Biochemist: The target is a DUF551 domain-containing protein from Cronobacter sakazakii: MEWIKCSERMPPDETPVLVNFNGEPRIGEIRWDHPTNEESYQSFRYWDCPYNDGQSWEVFDITHWMPLPAMPAE

The starting antibody Fv is: VH: QVQLKESGPGLVAPSQSLSITCTVSGFSLTDKLVHWVRQPPGKGLEWLGVIYKNGDTDYNSALMSRLSINRDNSKSQVFLKLNSLQTDDTAIYYCARFSVFRRPYFAYWGQGTLVTVSA VL: DIQMTQSPASLSASVGETVTITCRASENIYGEVAWYQHKQGKSPQLLVYNANILAEGVPSRFSGSGSGTQFSLKINSLQPEDFGSYYCQHYQTAPFTFGGGTKLEIK

A model of the two together, with the target as the first chain:
């Protein structure tokens, strides 16, 4: 009901959630980086902040998440 | 340069507790994950647990009731504790830093320390 | 927990041969697999990460392949120094389990 441990269950891809970053709540989404033009690279997961361009975290920088509450009507 | 080194007790009696220290250099414990891995004689590598950059931990499911990992960031040390030792806990114990989660990707291992659990 | 089923458990081969070791994950791990070489008396050494990327300093006769649940490590033109044990490991989520290992012995 509270924070969900990432090792137990990750959120759905590309879904904004609350993440615990060193005791600070942030909004993040787990995403895949799919490099298309680099030969030696594989896709990898990372946390992206959808509201702050250039803000990202490594997948294991975040260990806990929580669903965002529904927005109020209107 | 990145280095990790394990220091353990060598010989320990059954039912006692094992404590191993991993001393690291060349990086900060708040910047990288540290893992513990063991290899019992004649068997394969067994992942034991990890301490994350934020200090949270995850453990091998079969051992989690007996196992704890802690650290002291100011001393660059990670500690493994395994309680209620049995003879099949005899193994070479390694600490390791895996950076396969971002580019560039490297794995650094300590030399390993043998722990023998015997009466 | 994600299981990594590695085969064969042991393998005998001659210098100059090509060998292939396989790993199957119990669920989709995309490409989040590493391969290690472990020789008696030494620490494990990273060979391949992200399923198919060769680690720095590893000879080009090693290669990795696969995605999803099926992965392989191939060693072309086997050399005397290649004998030892090999392990796959996933890093999709903790526990970061290893495969059971493959002991590669000289014929």
């Amino acid at each position: 009901m509270e924070w969900i441990k990432c090792s137990e269950r990750m959120p759905p891809d590309e879904t904004p959630v609350l993440v615990n970053f060193n005791g600070e709540p942030r909004i993040g989404e787990i995403r895949w980086d799919h490099p298309t033009n680099e030969e030696s690279y594989q896709s990898f997961r990372y946390w992206d902040c959808p509201y702050n361009d250039g803000q990202s975290w490594e997948v294991f920088d975040i260990t806990h998440w929580m669903p965002l509450p529904a927005m109020p009507a209107e | 340069q990145v280095q990790l080194k394990e220091s353990g007790p060598g010989l320990v009696a059954p039912s006692q507790s094992l404590s191993i220290t991993c001393t690291v250099s060349g990086f900060s414990l708040t910047d990288k994950l540290v893992h513990w891995v063991r290899q019992p004689p004649g068997k394969g590598l067994e992942w034991l647990g990890v301490i994350y950059k934020n200090g949270d931990t995850d453990y091998n499911s079969a051992l989690m009731s007996r196992l704890s990992i802690n650290r002291d960031n100011s001393k660059s040390q990670v500690f493994l504790k395994l309680n209620s030792l049995q003879t099949d806990d005899t193994a070479i114990y390694y600490c390791a830093r895996f950076s396969v989660f971002r580019r560039p990707y490297f794995a650094y291992w300590g030399q390993g320390t043998l722990v023998t659990v015997s009466a | 927990d994600i299981q990594m089923t590695q085969s064969p458990a042991s393998l005998s081969a001659s210098v100059g041969e090509t060998v292939t070791i396989t790993c199957r994950a119990s669920e989709n791990i995309y490409g989040e697999v590493a391969w290690y070489q472990h020789k008696q008396g030494k620490s494990p050494q990273l060979l391949v990460y992200n399923a198919n990327i060769l680690a720095e300093g590893v000879p080009s006769r090693f290669s990795g392949s696969g995605s999803g649940t099926q992965f392989s490590l191939k060693i072309n033109s086997l050399q005397p120094e290649d004998f030892g044990s090999y392990y796959c490991q996933h890093y999709q989520t903790a526990p970061f389990t290893f495969g059971g290992g493959t002991k590669l012995e000289i014929k």

Where do they meet?

Structural biologist: Around target F60, E58, D61 and T63, extending to K5, S7, W32 and the Y41–R45 stretch. Antibody residues are marked HC (heavy chain) or LC (light chain) and numbered sequentially; unmarked residues are the target's. All structures and outcomes here are model predictions, plausible but unverified.

Biochemist: HC L33, HC Y52 and LC F96 pack against F60, while HC D58 binds K5 and S7. True or false: HC L33F, HC Y52M, HC D58S and LC F96Y together barely alter binding.

Structural biologist: False; predicted binding deteriorates, with no reliable pose. Disturbing F60's surroundings while removing a salt bridge may be responsible.

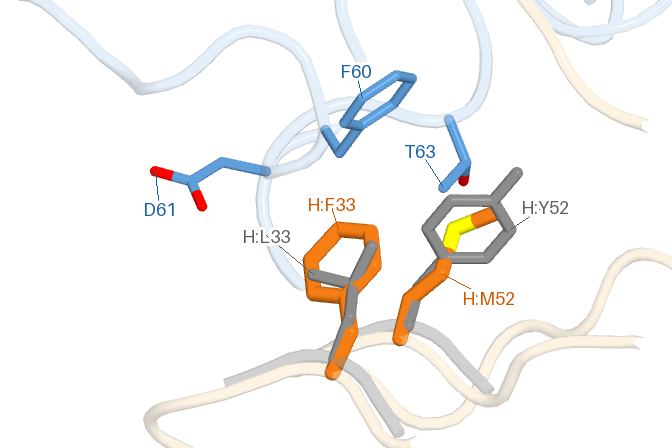
HC L33F and HC Y52M overlaid on the baseline pose near F60 and T63, with old side chains gray, new orange and target blue. In every panel, a dashed line is a polar contact in that particular model; the text counts only contacts that most of the models share.

Biochemist: HC K53 forms salt bridges with E58 and D61, and HC R102 with E58. Is HC K53I with HC R102P an improvement?

Structural biologist: No, a predicted regression. The model cannot place this mutant confidently, so the cause is unclear.

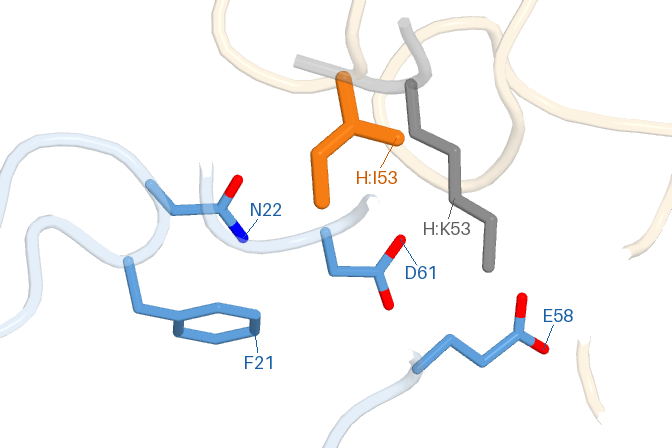
HC K53I near E58 and D61.

Biochemist: HC N54 hydrogen-bonds to T63, LC Q92's backbone bonds to R45, and LC A94 grazes S7. Assess HC K53Y, HC N54Y, LC Q92D and LC A94L.

Structural biologist: Likely a large affinity loss, without a dependable pose. Neighboring tyrosines might crowd the site.

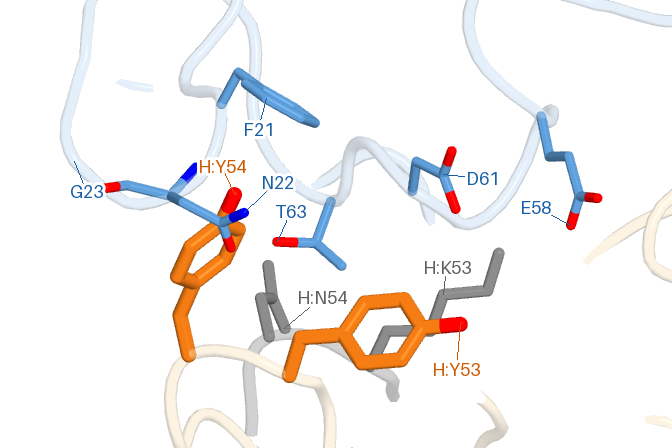
HC N54Y and HC K53Y overlaid on the baseline pose near D61 and T63.

Biochemist: LC T93 and LC A94 only brush the C6–S7 region. Would LC T93L with LC A94I strengthen binding?

Structural biologist: No, it is predicted to weaken. The leucine reaches M10 and the isoleucine S7 and F60, but HC D56 loses contacts with T63 and H64, and LC N50 with Q42. Those losses may outweigh the added packing.

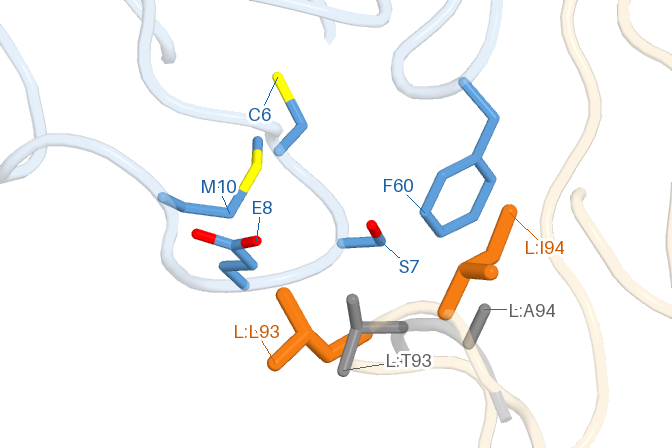
LC T93L and LC A94I near S7, M10 and F60.

Biochemist: HC R102 pairs with E58, LC G31 has no steady contact, and LC A94 skims S7. What impact do HC R102P, LC G31H and LC A94I have?

Structural biologist: Positive, most likely; this becomes the baseline. The proline packs against F44, and the isoleucine against S7 and F60. The histidine meets W32 and Y41 and hydrogen-bonds to S43, plausibly because its ring offers both a flat face and polar nitrogens. Some HC hydrogen bonds disappear, and no change can be credited alone.

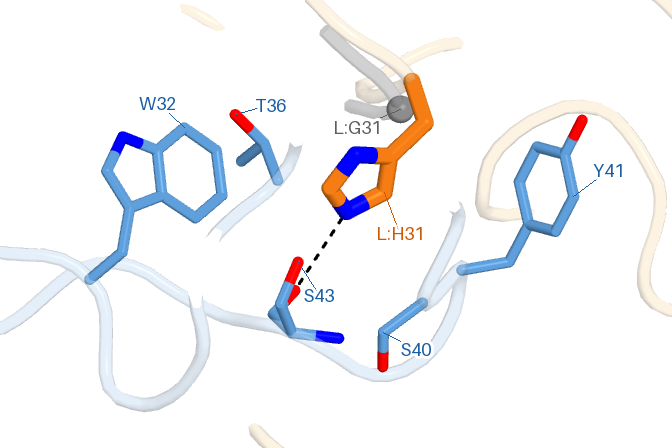
LC G31H near W32, Y41 and S43.

Biochemist: HC L33 and LC I94 contact F60, LC T93 grazes it, and HC P102 meets F44. True or false: HC L33E, HC P102H, LC T93D and LC I94T hardly matter.

Structural biologist: False; predicted binding deteriorates sharply, leaving no trustworthy pose. Carboxylates probably suit F60's nonpolar ring poorly.

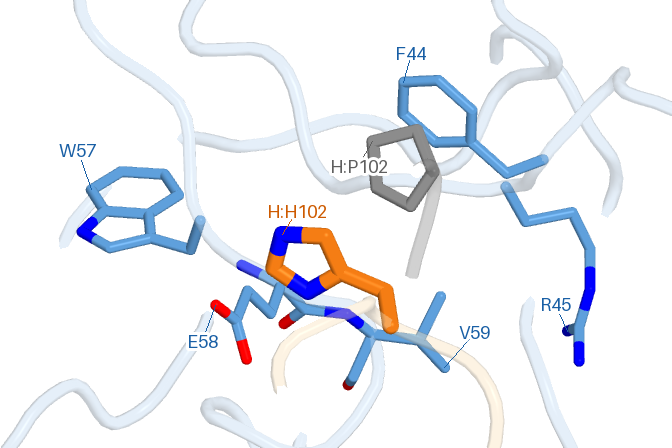
HC P102H overlaid on the baseline pose near F44 and E58.

Biochemist: HC K53 and HC D58 make salt bridges, while HC P102 and LC H31 contact aromatics. Do HC K53R, HC D58N, HC P102N and LC H31Q improve things?

Structural biologist: No, a severe predicted regression, with placement uncertain. Asparagine cannot keep the salt bridge to K5, and glutamine lacks histidine's ring; either could contribute.

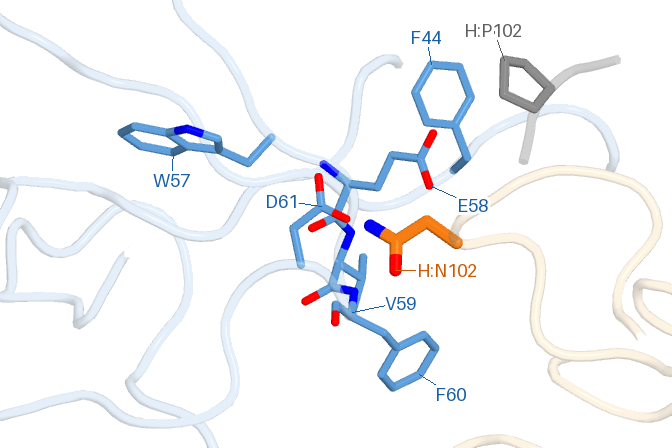
HC P102N overlaid on the baseline pose near F44 and E58.

Biochemist: HC L33 rests on F60, LC N52 on Y41, and LC Y91 brushes R45 and F60. Do HC L33F, LC N52D and LC Y91E gain or lose affinity?

Structural biologist: They likely lose a great deal, and no convincing pose emerges. Every mutant replacing HC L33 fares worse, hinting that leucine fits F60 well, though other changes always accompany it.

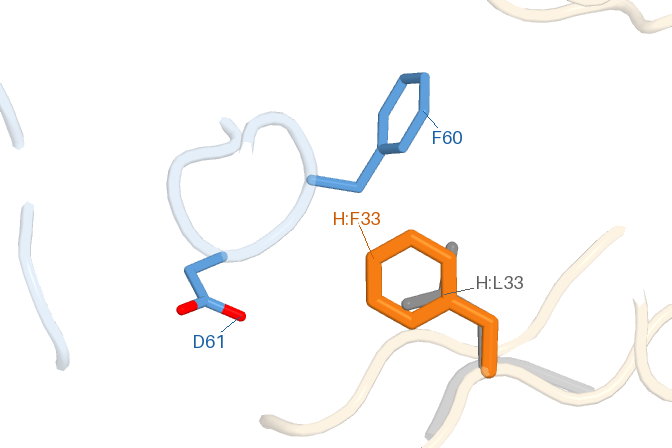
HC L33F overlaid on the baseline pose near F60 and D61.

Biochemist: HC V100 contacts F60; HC F101 contacts F44, E58 and V59; LC Y30 meets W32 and T36; LC I53 grazes Y41 and Q42. Would HC V100F, HC F101G, LC Y30N and LC I53R tighten binding?

Structural biologist: No, the model expects much weaker binding and settles on no pose. Crowding F60 or losing the ring against W32 might explain it.

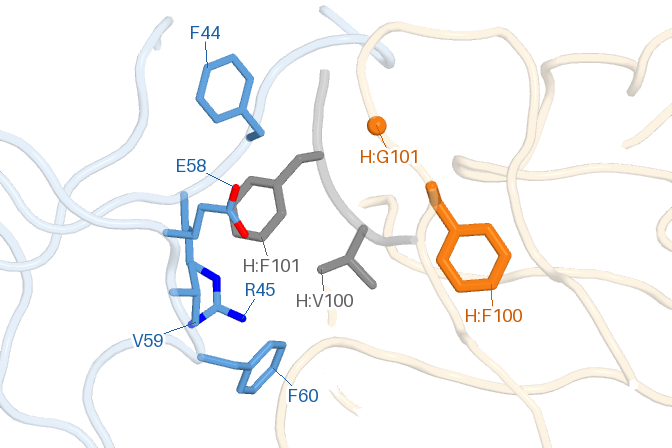
HC F101G and HC V100F overlaid on the baseline pose near F44 and F60.

Biochemist: HC Y52 covers F60 and T63, HC D58 binds K5, LC N52 touches Y41, and LC Q92 bonds to R45. How do HC Y52S, HC D58A, LC N52L and LC Q92R affect binding?

Structural biologist: Very negatively, most likely, with no credible pose. Packing and a salt bridge are sacrificed, and the new arginine could repel R45.

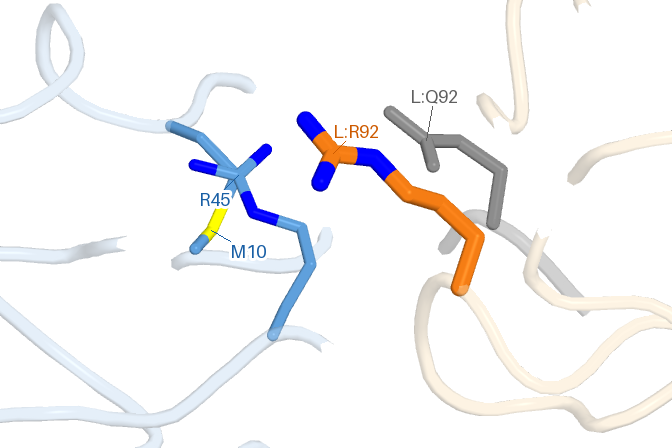
LC Q92R near M10 and R45.

Biochemist: HC R103 now lacks a steady partner, and LC N52 rests against Y41. True or false: HC R103T with LC N52A changes binding very little.

Structural biologist: False; predicted binding improves, giving a new baseline. The threonine has no steady partner either, and the alanine still meets Y41, so the contacts don't explain the gain.

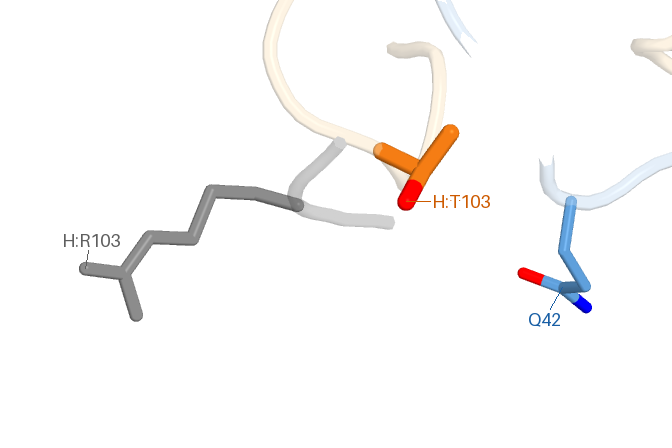
HC R103T near Q42.

Biochemist: HC Y52, HC V100, LC I94 and LC F96 all contact F60. Are HC Y52F, HC V100I, LC I94T and LC F96W an improvement together?

Structural biologist: No, a predicted regression. Both aromatics keep their contacts and HC I100 adds F44 and V59, but LC T94 loses F60. That lost nonpolar contact may matter.

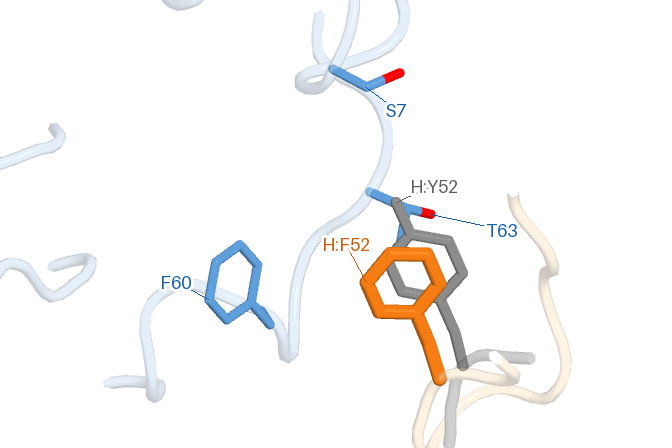
HC Y52F near F60 and T63.

Biochemist: HC N54 grazes N22 and T63, LC I53 contacts Y41, LC Y91 brushes R45 and F60, and LC I94 meets S7 and F60. Assess HC N54G, LC I53F, LC Y91R and LC I94F.

Structural biologist: Likely a steep affinity loss. LC R91 gains a salt bridge to E58 while HC K53 loses its own. LC F53 contacts Q42 instead of Y41, and hydrogen bonds to T63 and Y41 vanish. The bulkier rings may shift the fit.

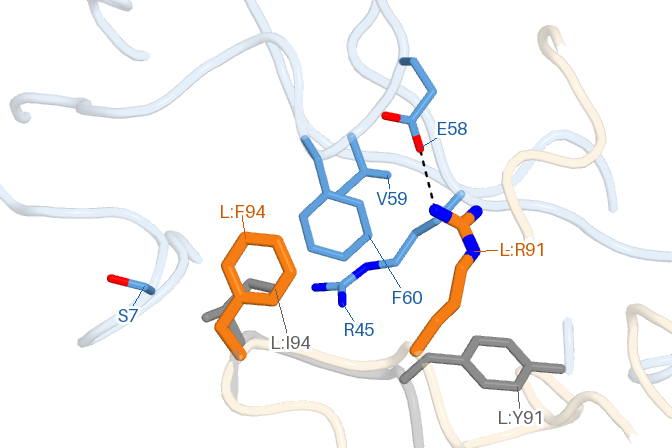
LC Y91R and LC I94F near S7, E58 and F60.

Biochemist: HC K53 pairs with E58 and D61, HC F101 contacts F44 and E58, HC P104 has no steady partner, and LC T93 skims M10 and F60. Would HC K53I, HC F101G, HC P104S and LC T93L strengthen binding?

Structural biologist: Yes, the model expects so, and this becomes the baseline. HC I53 packs against D61, LC L93 against M10, and HC K32 takes over E58. HC Y52 loses F60, but HC V100 and LC Y49 reach F44, perhaps using room the glycine frees. Three of these changes also appear in poorer mutants, so context seems important.

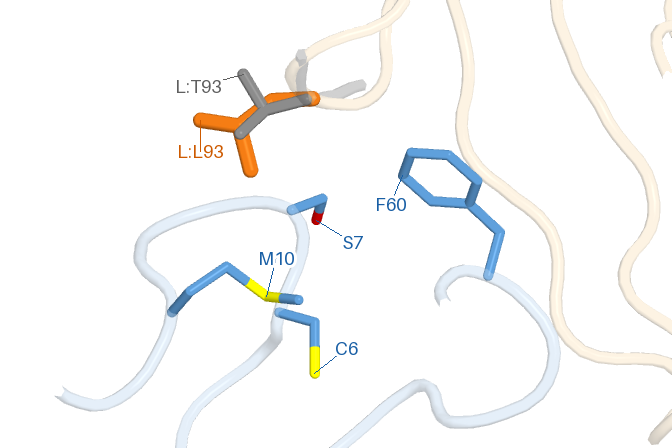
LC T93L near M10 and F60.

Biochemist: HC Y52 contacts T63, HC G101 and HC S104 graze F44, and LC N50 hydrogen-bonds to the backbone of Y41 and S43. What about HC Y52W, HC G101R, HC S104G and LC N50L?

Structural biologist: Strongly negative, most likely, with no secure pose. Leucine's side chain cannot make those hydrogen bonds, and the larger residues may clash.

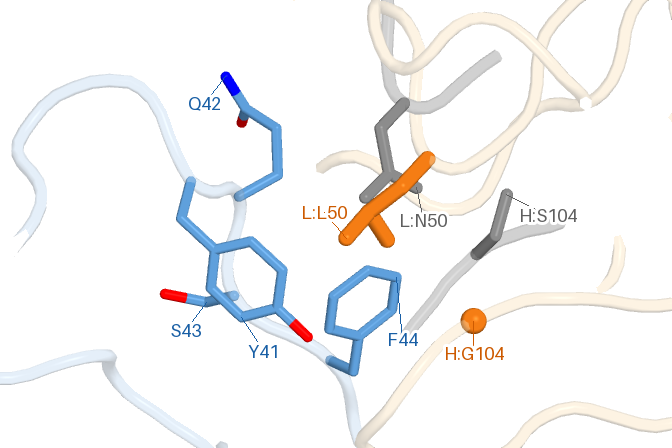
LC N50L and HC S104G overlaid on the baseline pose near Y41, S43 and F44.

Biochemist: Which design comes out best?

Structural biologist: The current baseline, confidently modelled and predicted to bind far better than the start: VH: QVQLKESGPGLVAPSQSLSITCTVSGFSLTDKLVHWVRQPPGKGLEWLGVIYINGDTDYNSALMSRLSINRDNSKSQVFLKLNSLQTDDTAIYYCARFSVGPTSYFAYWGQGTLVTVSA VL: DIQMTQSPASLSASVGETVTITCRASENIYHEVAWYQHKQGKSPQLLVYNAAILAEGVPSRFSGSGSGTQFSLKINSLQPEDFGSYYCQHYQLIPFTFGGGTKLEIK

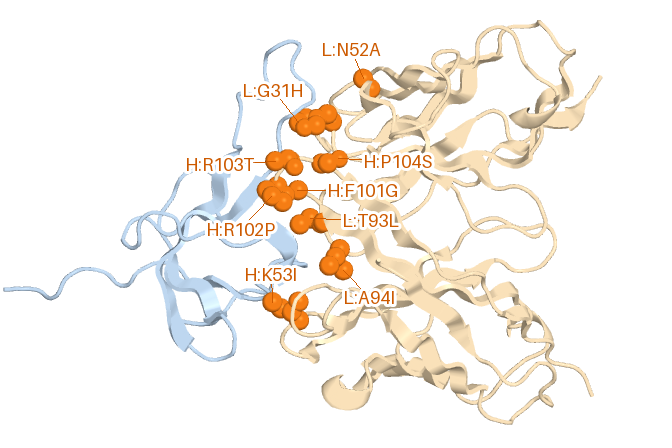
The final complex, target pale blue and binder pale orange, with changed side chains as orange spheres.

Biochemist: What does this target want?

Structural biologist: The predictions favor nonpolar packing around F60 from HC L33, HC V100, LC I94 and LC F96, with LC L93 against M10 and tyrosines at LC 49 and HC 105 against F44. W32 and Y41 suit the rings of LC Y30 and LC H31, while LC N50 supplies hydrogen bonds to the target backbone. T63 takes polar partners, HC N54 and HC D56. Opposite charges pair HC D58 with K5, HC K32 with E58, and LC E32 with R45.

The predictions disfavor charge or extra bulk beside F60, removing HC D58's charge, and replacing LC H31 or LC N50. Since changes always come in groups, each position's preference remains an inference.